The target is the bacterial phosphate-specific transport system accessory protein PhoU.

Target sequence: MYAYLEAELDKLKTRLIKMGTLVEEQIEFAIKTIFEENLELGKIVIDRDDKIDKFDIKIDKLCQKIFAIGQPVATDLRLLMSSLSINKDLERMGDIAVSIVERAEHLAGHTDLLKKIRLEEMSQKVLVMINKTINSFINNDPDLALEIIKSDAVIDEMDREIFNMIINEMIENPSLIKPGAHTLLLLRYLERLADHSTNISEEVIFLVNANIIKHRKKLDEYLQKHAPELLSGTQTDSEKTEGQPNLPDT

Starting minibinder sequence: MKLTPEEIEAIQDYLREGRRRAEKDGSASAEDLAERFVADPDALFGDDEVLSDEAFVELAILVLEEMLQ

All structures here are computed rather than measured, so every effect on binding is a prediction.

The first candidate changes L to D at position 68, in the binder's third helix, and is predicted to hurt binding. Neither it nor the starting design can be placed reliably on the target, so contacts cannot explain the loss. The starting design remains the parent, the design on which edits are made.

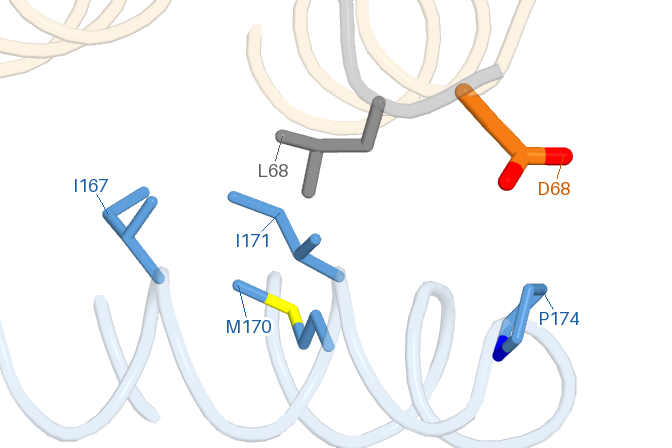
L to D at position 68, with the old side chain gray, the new one orange, and target I167, M170, I171 and P174 blue. Here and below, any dashes link polar atoms that lie close in one sampled model; the description keeps to bonds found in a majority of the models.

With L to I at position 64, also in helix 3, the modeled hold on the target is far tighter. The binder now adopts a defined pose, with I64 against target I167, M170 and I177. Isoleucine branches closer to the backbone than leucine, so shape rather than size probably matters at this hydrophobic patch. This candidate becomes the parent.

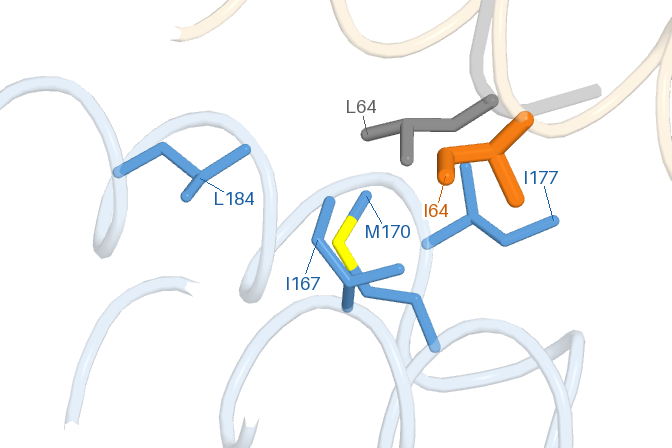
L to I at position 64, with target I167, M170, I177 and L184.

Combining E to F at position 23, D to N at position 25 and D to E at position 53 has a strongly unfavorable predicted effect. In the parent, loop residues E23 and D25 make no lasting target contact, while D53 in helix 3 rests on target L185 and Y189 and hydrogen-bonds to the latter. The candidate has no reliable pose, and no single edit can be blamed.

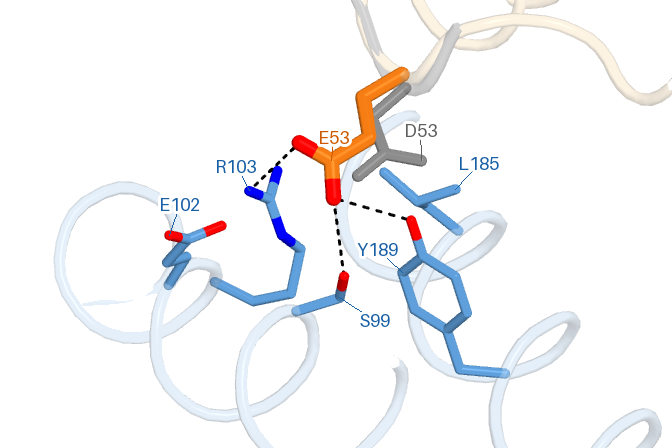
D to E at position 53, with target S99, E102, R103, L185 and Y189.

When the binder is modified through I to L at position 61, I to L at position 64 and E to N at position 65, its predicted affinity falls sharply. All three lie in helix 3. L61 keeps the contacts with target I177, K178 and A181, and position 65 still only grazes target I177. L64 trades target I167 for A181, and binder L68 gains target M170. The result fits a preference for isoleucine at 64, although that edit is not isolated here.

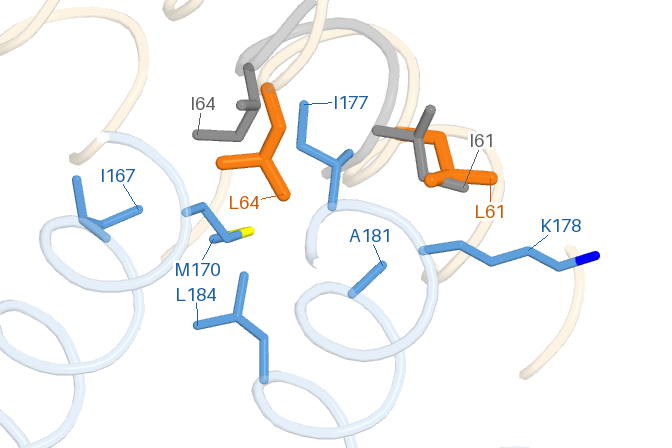
I to L at positions 61 and 64, with target I167, M170, I177, K178 and A181.

After D to E at position 53 alone, the computed affinity is lower. The longer side chain keeps its contacts with target L185 and Y189, stays near the like charge of target E102, and adds a hydrogen bond to S99 and a salt bridge to R103 on the target. These apparent gains leave the decline unexplained.

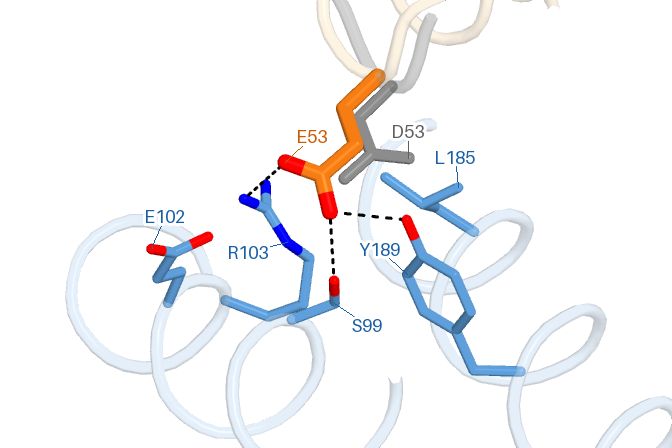
D to E at position 53, beside target S99, E102, R103 and Y189.

Changing I to A at position 61 is expected to hurt binding. I61 lies against target I177, K178 and A181, whereas alanine reaches only K178. Elsewhere, binder V57 and E65 settle against target A181 and I177, respectively, and binder A39 leaves target F163. The new contacts apparently do not replace the lost hydrophobic bulk.

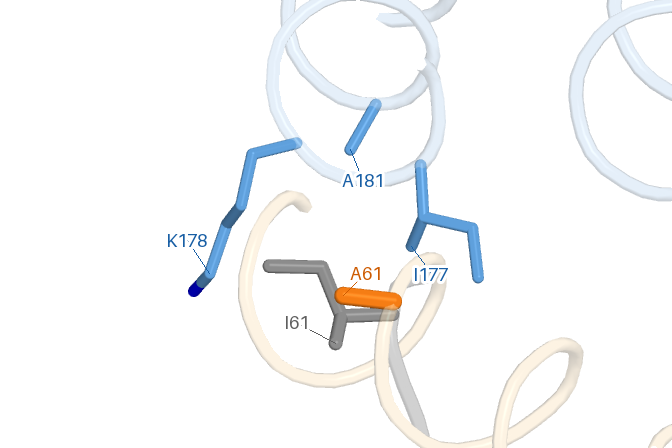
I to A at position 61, with target I177, K178 and A181.

With R to W at position 16, V to E at position 50 and D to E at position 53, the predicted hold is looser. Position 16, in helix 1, has no persistent target contact before or after. Loop residue 50 goes from brushing target R192 to forming a salt bridge with it, E53 again adds target S99 and R103, and binder A39 loses target F163. Extra salt bridges evidently do not guarantee an improvement.

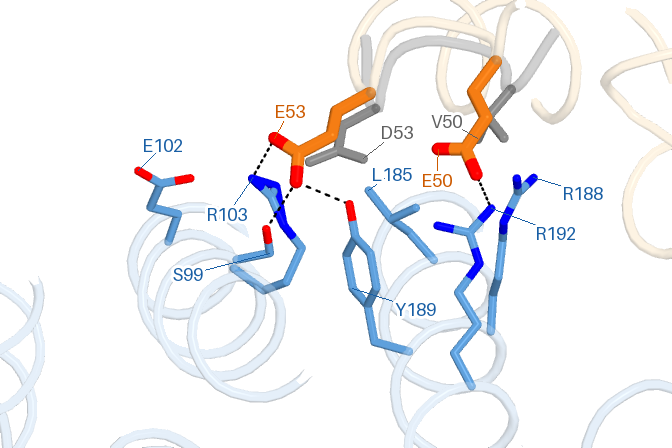
V to E at position 50 and D to E at position 53, with target R103, L185, Y189 and R192.

The computed effect of F to M at position 37 is about neutral. Neither side chain at this helix 2 position steadily engages the target, which may explain the tolerance. The edit is not carried forward.

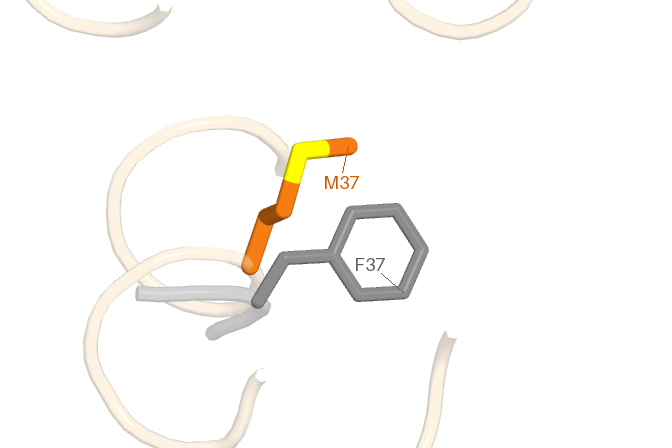
F to M at position 37, with no target residue close enough to draw.

The next candidate carries A to T at position 10, A to S at position 39 and D to E at position 53, and its predicted affinity falls. Position 10 in helix 1 stays off the interface. In helix 2, the more polar S39 gives up alanine's contact with target F163, while E53 contacts the target as it does alone. Since that edit is unfavorable by itself, the serine's cost is uncertain.

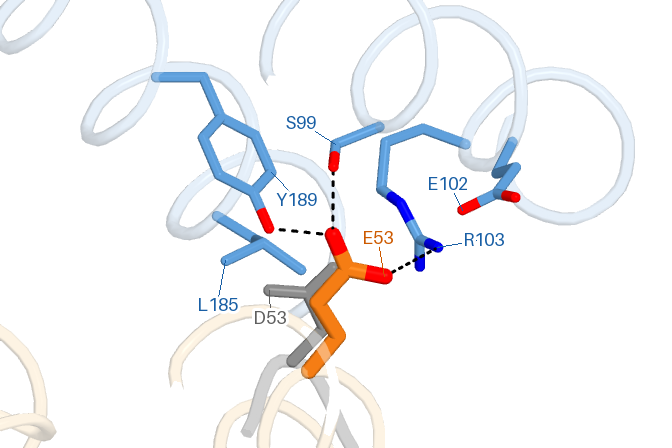
D to E at position 53, near target S99, R103, L185 and Y189.

After V to L at position 38, D to I at position 42 and D to T at position 53, the modeled affinity is much lower. In the parent, V38 in helix 2 touches target F163, and loop residue D42 forms a salt bridge with target R188, which isoleucine cannot do. No dependable pose emerges, and the edits' contributions cannot be separated.

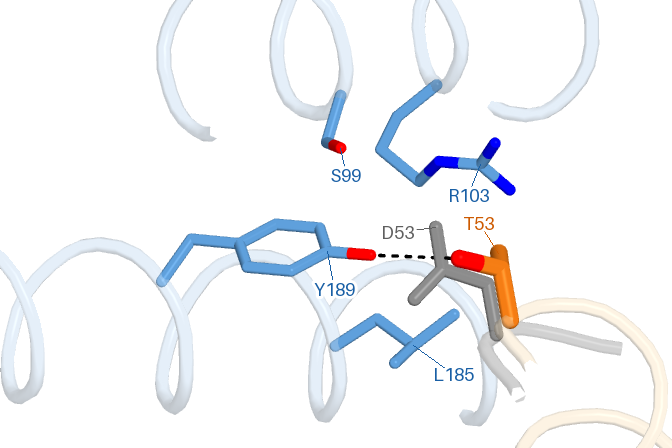
D to T at position 53, with target S99, R103, L185 and Y189.

On its own, D to V at position 53 is predicted to hurt binding badly. Valine removes the like charge near target E102 but cannot make the side-chain hydrogen bond to target Y189, and the binder's placement becomes uncertain. The carboxylate appears to be worth more than any repulsion it incurs.

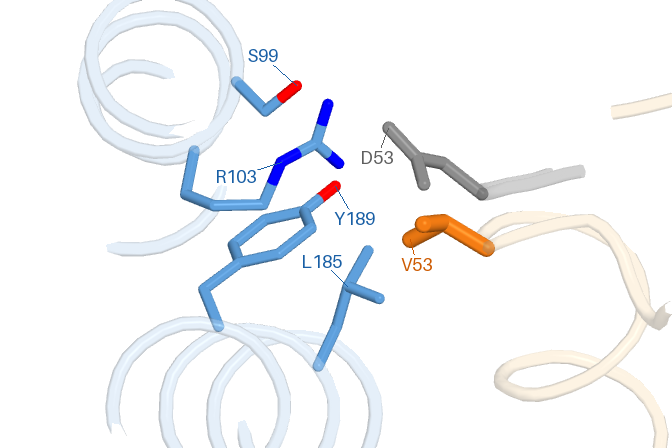
D to V at position 53, laid onto the parent's pose, with target S99, R103, L185 and Y189.

With D to W at position 53, the computed hold is far looser. Again no clear pose is found. A large aromatic ring does not substitute for aspartate against target L185 and Y189, which suggests that this site needs acidic character more than added nonpolar surface.

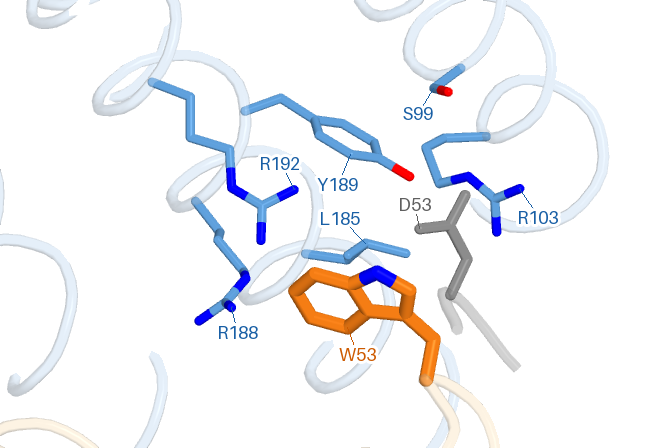
D to W at position 53, laid onto the parent's pose, with target R103, L185, R188, Y189 and R192.

The predicted effect of F to I at position 56, in helix 3, is unfavorable. F56 spans target L184, L185 and R188, while I56 retains only the latter two. The smaller side chain probably lacks the ring's reach toward L184.

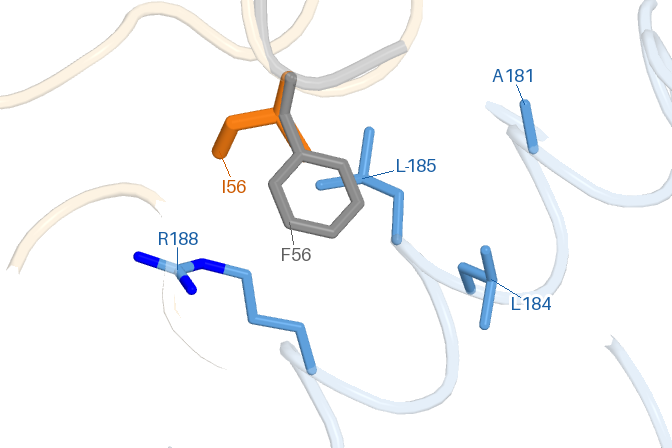
F to I at position 56, with target A181, L184, L185 and R188.

When the parent receives F to R at position 56, A to S at position 60 and I to L at position 61, its expected affinity drops steeply. The original residues line one face of helix 3, with A60 against target A181. The candidate cannot be placed with confidence. Charge and polarity on this largely hydrophobic face are a plausible cause, though the edits are not separated.

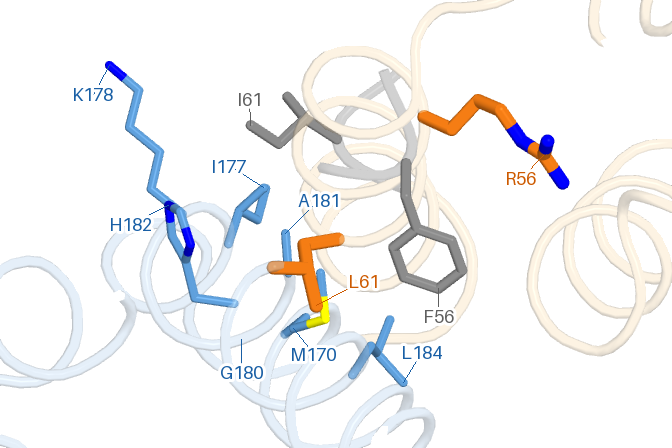
F to R at position 56 and I to L at position 61, laid onto the parent's pose, with target I177, K178, A181 and L184.

After D to Y at position 53, I to F at position 61 and L to I at position 68, the predicted affinity is far lower. The edits remove the acid beside target Y189, enlarge the side chain facing target I177, K178 and A181, and reshape the one resting on target I171 and P174. Without a reliable pose, any of them could be responsible.

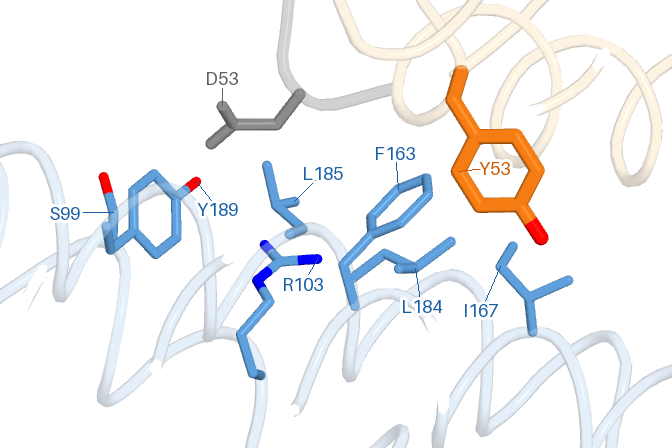
D to Y at position 53, laid onto the parent's pose, with target S99, R103, L185 and Y189.

Changing A to K at position 39 seems not to matter for predicted binding. K39 preserves the contact with target F163 and adds a salt bridge to target D159. Binder D53 also pairs with target R103, and binder V57 meets target A181. The cost of shedding water from these charges may offset their attraction. The parent is retained.

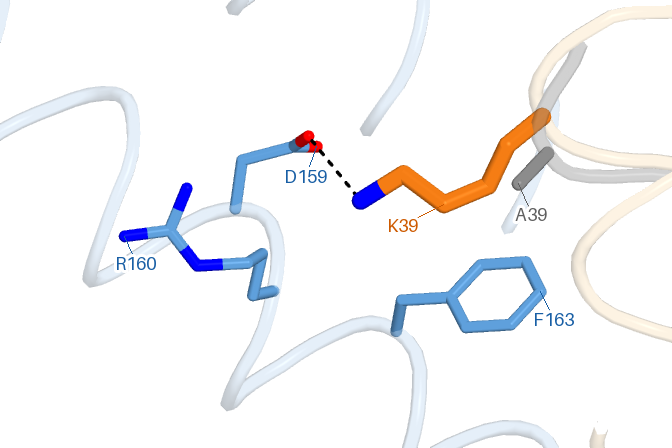
A to K at position 39, with target D159, R160 and F163.

With R to W at position 16, D to E at position 53 and V to L at position 63, the modeled hold is far tighter. The pose shifts, and W16 lies against target D159, R160 and F163, where R16 had no steady contact. E53 keeps target L185 and the Y189 hydrogen bond, leaves the vicinity of target E102, and forms a salt bridge with target R192. Binder L3 and I8 reach target I171, and binder Q12 hydrogen-bonds to the backbone of target N164. In exchange, binder V38 and A39 leave target F163, and binder F56 leaves target L185.

Position 63, in helix 3, has no steady target contact in either form. Because W16 and E53 were unfavorable alongside E50, L63 may encourage the new pose through packing within the binder, but no candidate isolates it. All three edits are kept.

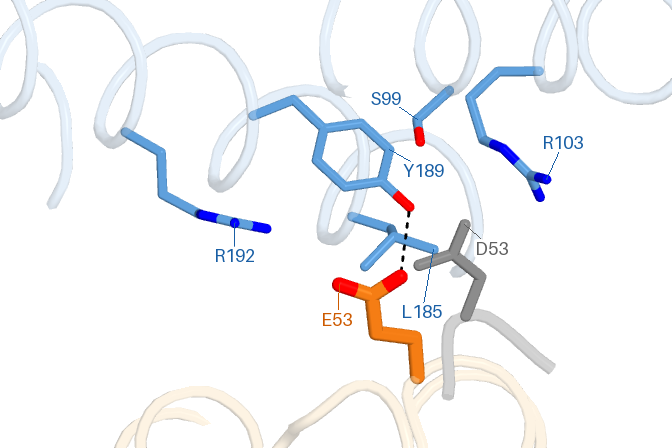
D to E at position 53, with target S99, R103, L185, Y189 and R192.

This candidate is the best overall. It differs from the start by W16, E53, L63 and I64, has a confidently modeled interface, and is predicted to bind far better.

Final sequence: MKLTPEEIEAIQDYLWEGRRRAEKDGSASAEDLAERFVADPDALFGDDEVLSEEAFVELAILLIEEMLQ

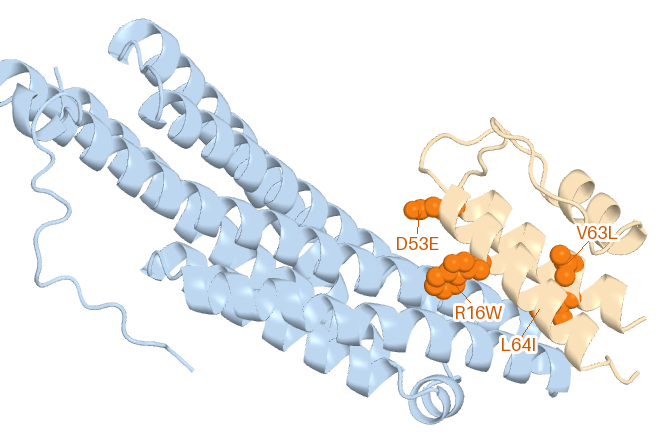
The final complex, with the target pale blue, the binder pale orange, and side chains that differ from the start as orange spheres.

The predictions favor a binder that presents a hydrophobic face of helix 3 to PhoU's helices. That face uses isoleucine at 64 against target I167, M170 and I177, a substantial aliphatic side chain at 61 against target I177, K178 and A181, and phenylalanine at 56 reaching target L184, supported by binder V57, A60 and L68. Position 53 favors an acid that hydrogen-bonds to target Y189: aspartate in the earlier pose, with glutamate serving in the final one, where it also pairs with target R192.

In that final pose, helix 1 supplies a second surface. Binder L15 and W16 cover target F163, binder Q12 hydrogen-bonds to target N164 and N168, and binder D13 and R19 pair with target R160 and D159, respectively. The predictions disfavor hydrophobic replacements at 53, smaller side chains at 56 or 61, and leucine at 64, and they give little reason to count on added salt bridges alone.